The binder, a nanobody, covered a surface of an acylphosphatase from Trypanosomatidae made up of several β-strands and the loops beside them, with a mix of aromatic, aliphatic and charged side chains. All structures and binding effects here were predicted by evaluating computer-built interfaces, and none was measured.

Target: MSVVSPENTTLKLRHIFVTGKVQGVFFRKYTQKTAREYGVTGWVRNTTDGRVEMVAEGTIEQIGFLERWCHSGSPRSSVTAVVADDIPQEEDRHVRRFTSFEIVS

Starting nanobody: QVQLVESGGGLVQAGGSLTLSCVASGRTLSILQVGWFRQAPGKEREFVAAIEWYGTLTNYADSVKGRFTISRDDAKNTVYLQMNSLKPEETAVYYCAAARRYSSSYRPEDFDYWGQGTQVTVSS

Predicted complex (target, then binder):
């Protein structure tokens, strides 16, 4: 029996790189749509080395949905790796540091 | 609490270069963005460049794009501003600032911590 605890509502930050055929396939547009559907805030961009980079803010569950989606990616994409790392924080947070999920340059 | 200390300012001839440094200390895990602002006499502080504390995203004011480069050394908690092809109108006090929240507008009021500033003087 799991119990919903305060840490399940705690906001985390994740730094994510996606590798594969992920540029020129609307990956960022689908990322933004998916992030907004799951309540994830942050940003996504194309890197010069051909990857997609994002910072995602949300609960463990919200970010988990986005990260699972990243492994499938947009319809025309072909994802070979998703690398995600926690961004450390000094204290538990319950107030967003990002107001939306934006595609950035 | 975060402390920011700028260095690297000085006098340079027009067309010259300077590198500014901003060392962060204290609760640096609370930082999300670091920016450089400048203030000429009688003017308001204006945005120059910003870098995300986590990740590789940078942004520049249109007036400096292509001439200035912002970068970060994570091991030293230091942000650099490389300024090339300096113009006399870029004479100003340059401030390092840090924000706990992300802002795409880069207004001074969006930044929580400020350094003391370092003077850059570009002579013709």
């Amino acid at each position: 029996m799991s119990v919903v605890s305060p840490e399940n509502t705690t906001l985390k930050l994740r730094h994510i790189f996606v590798t594969g055929k992920v540029q020129g396939v609307f990956f960022r547009k689908y990322t933004q749509k998916t992030a907004r559907e799951y309540g994830v805030t942050g940003w996504v961009r194309n890197t010069t080395d051909g990857r997609v980079e994002m910072v995602a803010e949300g609960t463990i569950e919200q970010i988990g949905f986005l990260e699972r989606w990243c492994h499938s990616g947009s319809p025309r994409s072909s994802v070979t790796a998703v690398v995600a790392d926690d961004i450390p924080q000094e204290e538990d947070r319950h107030v967003r540091r990002f107001t939306s999920f934006e595609i950035v340059s | 609490q975060v402390q920011l200390v700028e260095s690297g300012g000085g006098l340079v001839q027009a067309g010259g270069s300077l590198t500014l440094s901003c060392v962060a200390s204290g609760r640096t895990l609370s930082i999300l963005q670091v920016g450089w602002f400048r203030q000429a006499p009688g003017k308001e502080r204006e945005f120059v460049a910003a870098i995300e504390w986590y990740g590789t995203l940078t942004n520049y004011a249109d007036s400096v794009k292509g001439r200035f480069t912002i970068s970060r050394d994570d091991a030293k908690n230091t942000v650099y501003l490389q300024m090339n092809s300096l113009k006399p109108e870029e004479t100003a006090v340059y401030y390092c600032a840090a924000a706990r929240r992300y802002s795409s507008s880069y207004r001074p009021e969006d930044f929580d911590y400020w350094g003391q500033g370092t003077q850059v003087t570009v002579s013709s």

Residues were numbered sequentially along each chain, without an antibody numbering scheme. Every mutation was in the nanobody.

## Mutant 1: Tyr54→Ser

Tyr54, in CDR2, rested against the target's Ile87. On a quick pass, Tyr54→Ser seemed to help predicted binding, and the mutant became the current lead.

Serine still reached Ile87, and the binder's Thr28 gained a backbone hydrogen bond to the target's Glu90. Binder Leu57 lost target Arg45, and binder Tyr102 lost target Trp43. The ring was apparently dispensable, but this mixed exchange did not clearly explain the gain.

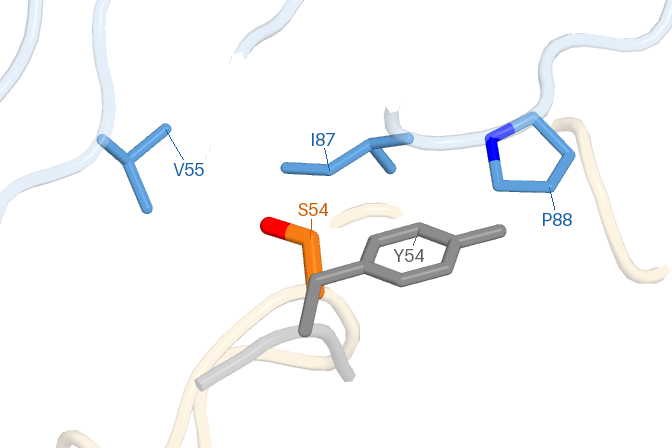
Tyr54→Ser near Val55, Ile87 and Pro88, with the old side chain gray, the new one orange and target residues blue. The close-ups each come from a single predicted structure, whose polar contacts are dashed; the text follows the consensus of the predictions, so the two can differ.

## Mutant 2: Glu52→Phe

Glu52, in CDR2, only grazed the target's Trp43, Val55 and Phe98. The predicted outcome of Glu52→Phe was a more stable complex, and the mutation was carried forward.

Phenylalanine settled against all of those residues, and the binder's Tyr102 regained Trp43. An aromatic ring probably suited this hydrophobic patch better than a carboxylate, which is costly to strip of water.

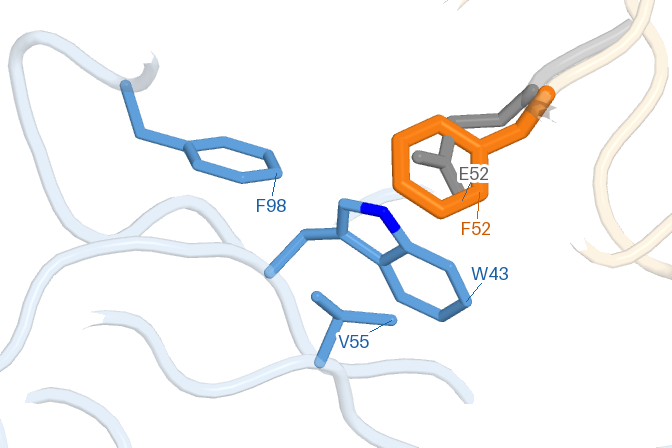
Glu52→Phe with target Trp43, Val55 and Phe98.

## Mutant 3: Leu32→Glu

Leu32, in CDR1, lay against the target's Arg97 and Phe98. Following Leu32→Glu, the modelled complex was far less stable, and the current lead stood.

No reliable binding pose emerged. Although Arg97 might look like a salt-bridge partner, leucine had probably been covering nonpolar surface that a charged group could not.

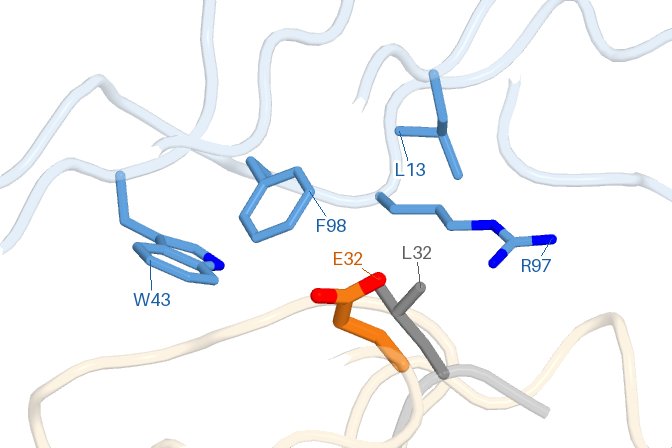
Leu32→Glu with target Leu13, Trp43, Arg97 and Phe98.

## Mutant 4: Leu29→Arg and Ser54→Lys

Leu29, in CDR1, lay along the target's Pro88, Gln89 and Glu90, while Ser54 by then only brushed its His15 and Glu53. At first look, the pair seemed to help predicted binding, and both mutations entered the current lead.

Arg29 kept leucine's partners and added a backbone hydrogen bond to Glu90. Lys54 reached His15 and Ile87, and the binder's Leu57 recovered target Arg45. Lysine's long aliphatic stem may have spanned a gap that serine left, though this mutant alone could not divide the credit.

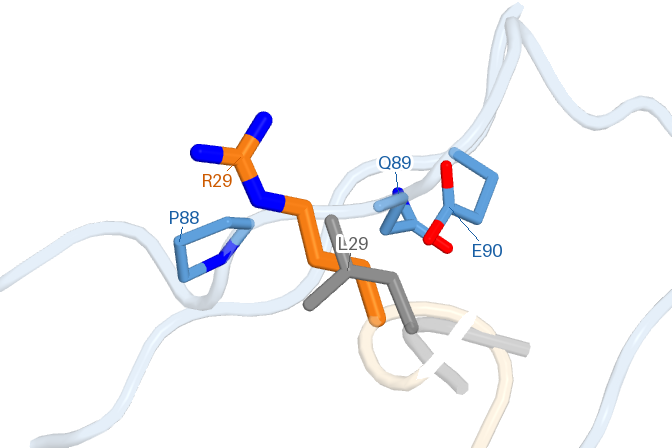
Leu29→Arg with target Pro88, Gln89 and Glu90.

## Mutant 5: Phe52→Val

Phe52 sat against the target's Trp43, Val55 and Phe98. Phe52→Val was predicted to destabilize the complex greatly and was dropped.

Valine held only Trp43, and a new contact between binder Thr56 and target Glu53 did not compensate. Though hydrophobic, valine was probably too short to fill the site.

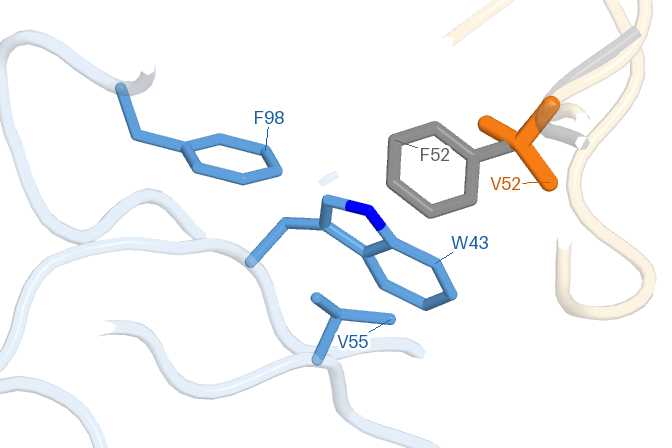
Phe52→Val with target Trp43, Val55 and Phe98.

## Mutant 6: Phe52→Met

Methionine next replaced the ring that met the target's Trp43, Val55 and Phe98. Following Phe52→Met, the modelled complex was less stable, so phenylalanine stayed.

Methionine reached Trp43 and Phe98 but missed Val55. Binder Lys54 also lost target His15, and binder Tyr102 lost Trp43. The penalty was milder than with valine, suggesting that a longer, flexible chain partly replaced the broad ring.

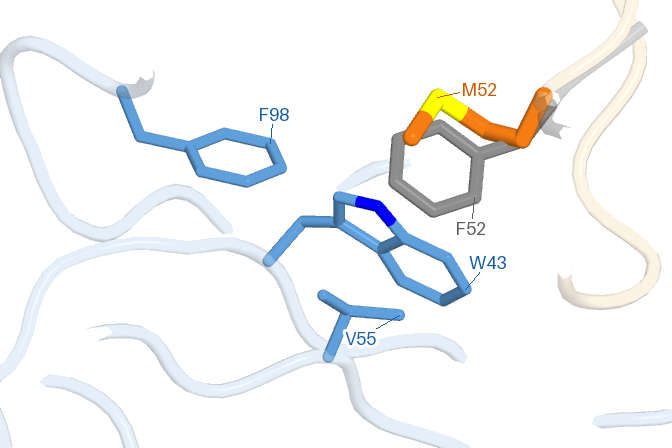
Phe52→Met with target Trp43, Val55 and Phe98.

## Mutant 7: Gly55→Asn

The binder's Gly55, in CDR2, made only glancing contact with the target's His15 and Glu53. On a quick pass, Gly55→Asn seemed to hurt predicted binding severely, and it was not kept.

Asparagine found no lasting partner. Next to it, Lys54 came away from target His15 and Ile87, and Thr56 traded its side-chain hydrogen bond to target Arg45 for a backbone one. Glycine may have allowed a loop shape or close approach that a side chain disturbed.

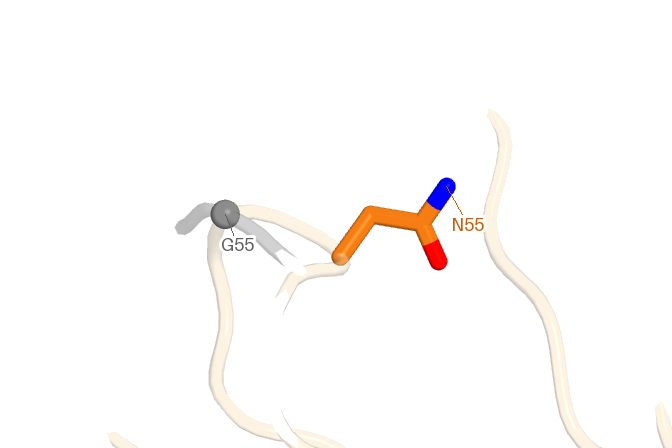
Gly55→Asn, with the old binder laid onto the new pose and no target residue near enough to draw.

## Mutant 8: Arg29→Ser

Arg29 ran along the target's Pro88, Gln89 and Glu90, with a backbone hydrogen bond to the last. The computed outcome of Arg29→Ser was a destabilized complex, and the current lead was retained.

Serine touched and hydrogen-bonded to Glu90 but left Pro88 and Gln89. In the binder, Arg27 gained a salt bridge to Glu90 while Thr28 lost its backbone bond there. A short side chain probably covered too little of this loop.

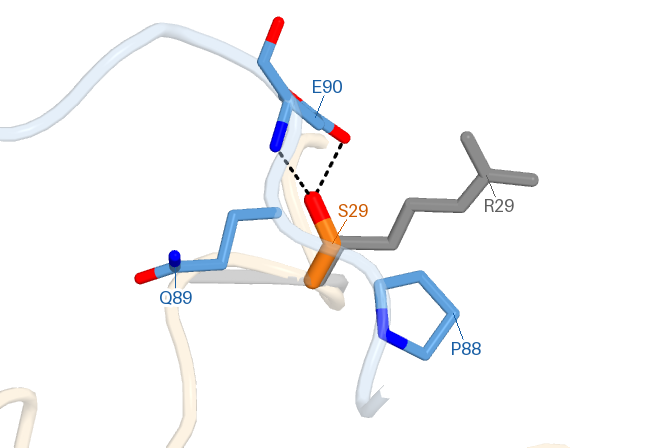
Arg29→Ser with target Pro88, Gln89 and Glu90.

## Mutant 9: Ser30→Tyr and Arg101→Thr

Ser30, in CDR1, made a backbone hydrogen bond to the target's Arg97, which Arg101 of CDR3 also leaned on. Following these mutations, the complex was predicted to be less stable, and neither was kept.

Both Arg97 contacts survived, and Tyr30 also met target Glu90. The binder's Thr28 and Arg29 lost their backbone bonds to Glu90, although its Arg27 gained a salt bridge there. The bulky ring may have shifted CDR1, but neither mutation was tested alone.

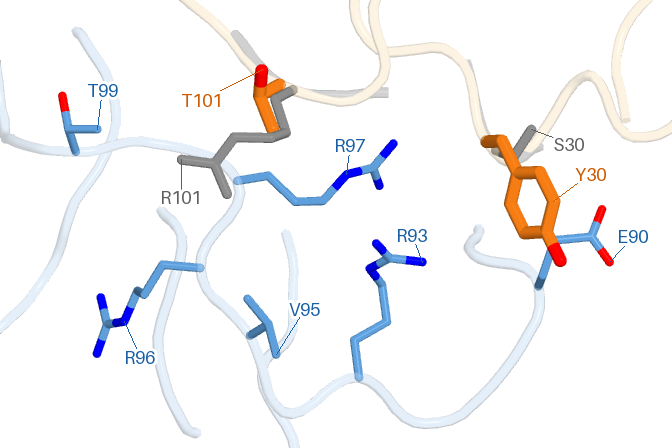
Ser30→Tyr and Arg101→Thr with target residues including Glu90, Arg93, Arg96 and Arg97.

## Mutant 10: Ser30→Asn

Ser30, with its backbone bond to the target's Arg97, was now changed by itself. At first look, Ser30→Asn seemed about neutral for predicted binding, and serine remained.

Asparagine preserved that bond, touched target Glu90 and hydrogen-bonded to target Arg93. The additions brought no clear benefit, perhaps because an exposed hydrogen bond largely replaces one with water.

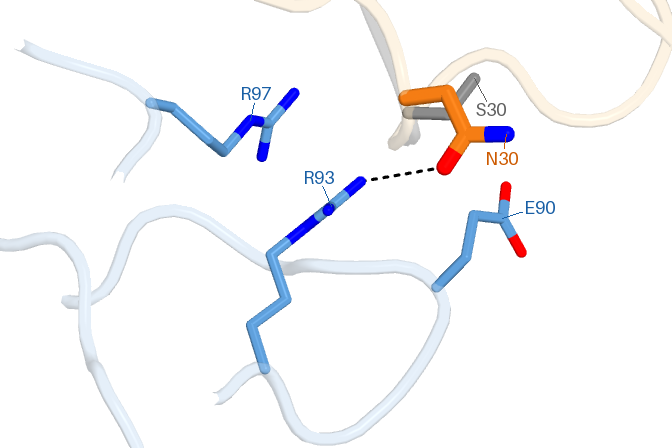
Ser30→Asn with target Glu90, Arg93 and Arg97.

## Mutant 11: Leu32→Phe and Leu57→Phe

Leu32 contacted the target's Arg97 and Phe98, and Leu57, in CDR2, its Trp43, Arg45 and Val104. The predicted outcome of the pair was a much less stable complex, and both leucines stayed.

Phe32 kept its partners and added target Leu13, but Phe57 retained only Trp43. Binder Arg29 lost target Pro88 and Gln89, and binder Thr28 lost its bond to Glu90. One or both rings may have been too bulky for the space.

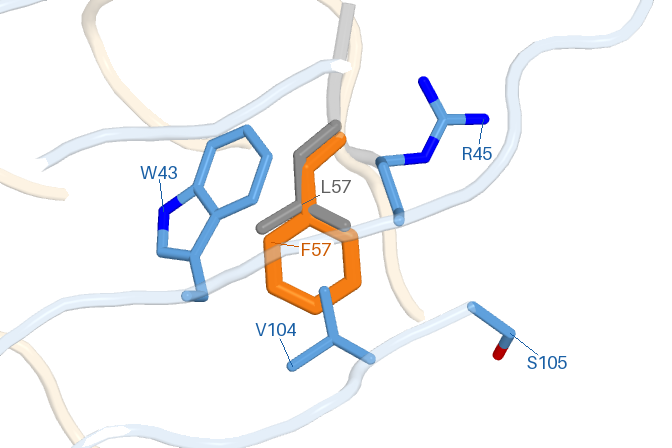
Leu57→Phe with target Trp43, Arg45, Val104 and Ser105.

## Mutant 12: Phe52→Tyr and Tyr102→Ile

Phe52 met the target's Trp43, Val55 and Phe98. Tyr102, in CDR3, shared Trp43 and Phe98 and formed a backbone-to-backbone hydrogen bond with target Arg97. Following both mutations, the modelled complex was far less stable, and the pair was discarded.

The mutant could not be placed on the target with confidence. Burying a hydroxyl at position 52, losing the ring at 102, or both could have been responsible.

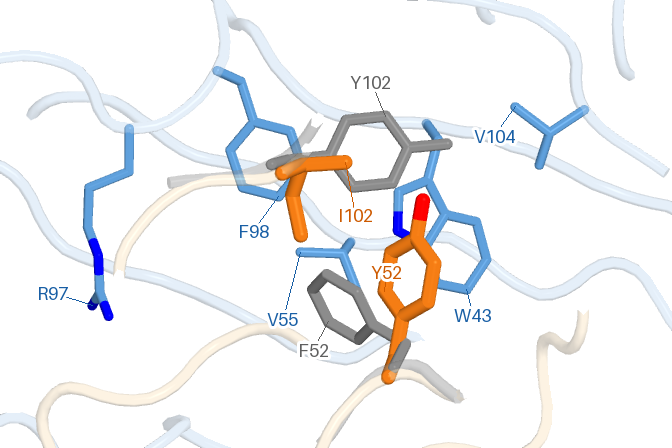
Tyr102→Ile and Phe52→Tyr, laid onto the earlier design's pose, with target Trp43, Val55, Arg97, Phe98 and Val104.

## Mutant 13: Arg29→Leu

Arg29, lying along the target's Pro88, Gln89 and Glu90, was returned to the original leucine. On a quick pass, Arg29→Leu seemed about neutral for predicted binding, so the current lead kept arginine.

Leucine made the same contacts, including the backbone bond to Glu90. Together with the serine result, this suggested that size mattered more than charge here. It also pointed to Lys54 as the main source of the gain in mutant 4.

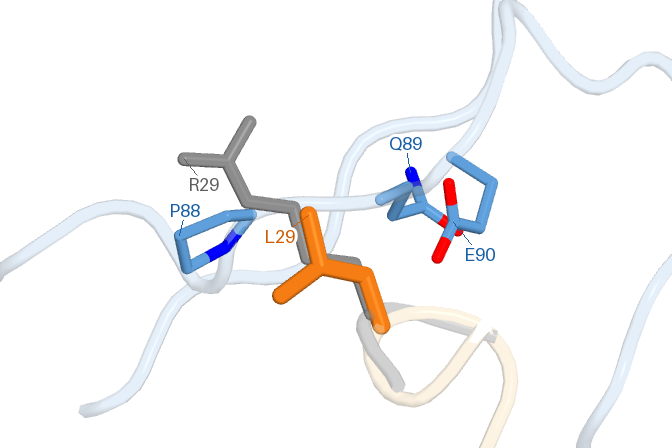
Arg29→Leu with target Pro88, Gln89 and Glu90.

## Mutant 14: Arg101→Gln

The binder's Arg101 rested against the target's Arg97. Arg101→Gln left the computed stability of the complex roughly unchanged and was not adopted.

Glutamine kept that contact and added a hydrogen bond to the backbone of target Arg96. The positive charge at position 101 therefore appeared unnecessary.

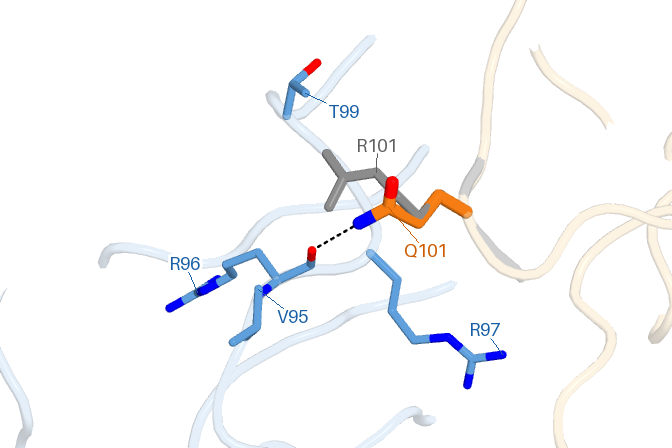
Arg101→Gln with target Val95, Arg96, Arg97 and Thr99.

## Mutant 15: Gly55→Ser and Tyr102→Asp

Gly55 skimmed the target's His15 and Glu53, while Tyr102 lay against its Trp43 and Phe98 and bonded to the Arg97 backbone. Following these mutations, the complex was predicted to be far less stable, and the current lead stood.

Ser55 touched Trp43 and hydrogen-bonded to Glu53, but the binder's Thr56 lost its own bonds to Glu53. Asp102 kept Phe98 and the backbone bond while losing Trp43. A disturbed CDR2 and a charge beside aromatic residues were both plausible causes, and could not be separated.

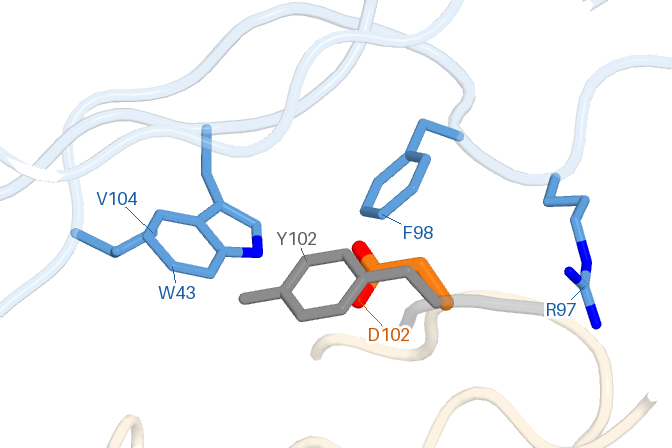
Tyr102→Asp with target Trp43, Arg97, Phe98 and Val104.

## Mutant 16: Leu32→Asp

Leu32 sat against the target's Arg97 and Phe98. At first look, Leu32→Asp seemed to hurt predicted binding severely, and leucine was retained.

As with glutamate, no dependable pose was found. Two acids of different lengths fared alike, which suggested that the problem was placing a carboxylate against nonpolar surface.

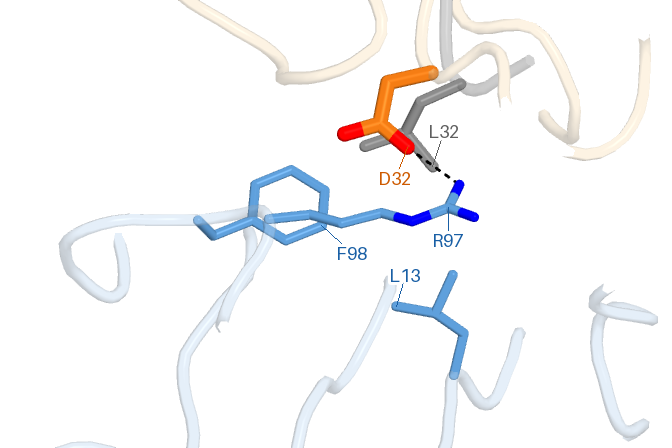
Leu32→Asp with target Leu13, Arg97 and Phe98.

## What the predictions favored

The best design overall was mutant 4, which differed from the start by Leu29→Arg, Glu52→Phe and Tyr54→Lys. Its predicted binding was far better than the starting nanobody's, and its interface was modelled with confidence.

Final nanobody: QVQLVESGGGLVQAGGSLTLSCVASGRTRSILQVGWFRQAPGKEREFVAAIFWKGTLTNYADSVKGRFTISRDDAKNTVYLQMNSLKPEETAVYYCAAARRYSSSYRPEDFDYWGQGTQVTVSS

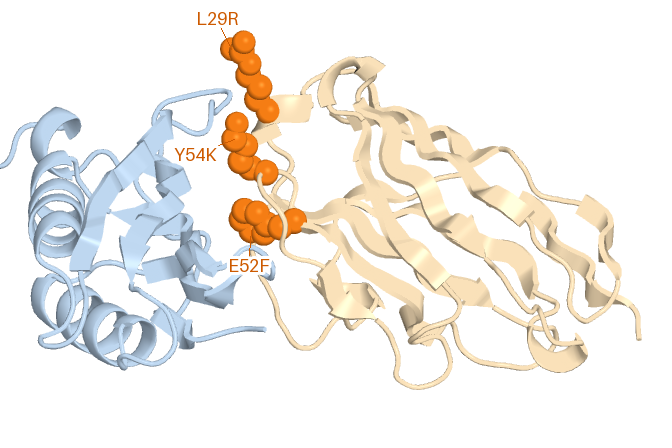
The whole final complex, with the target pale blue, the binder pale orange and side chains that differ from the start as orange spheres.

The predictions favored close hydrophobic cover of the target's Trp43, Val55 and Phe98. Phenylalanine served best at binder position 52, flanked by Leu32, Leu57 and Tyr102, although the last two were changed only in pairs with other mutations.

Around that core, they favored a long side chain at binder position 54, such as lysine, reaching target His15 and Ile87. Glycine at 55 appeared to keep Thr56 placed for hydrogen bonds to target Arg45 and Glu53. Arginine or leucine at 29 covered target Pro88 to Glu90, and backbone hydrogen bonds tied CDR1 and CDR3 to target Glu90 and Arg97. Binder positions 30 and 101 tolerated asparagine and glutamine, respectively, without clear gain.

The changes to avoid, by these predictions, were acids at binder positions 32 or 52, smaller hydrophobic residues at 52, serine at 29, a side chain at 55, and phenylalanine at 32 and 57 together.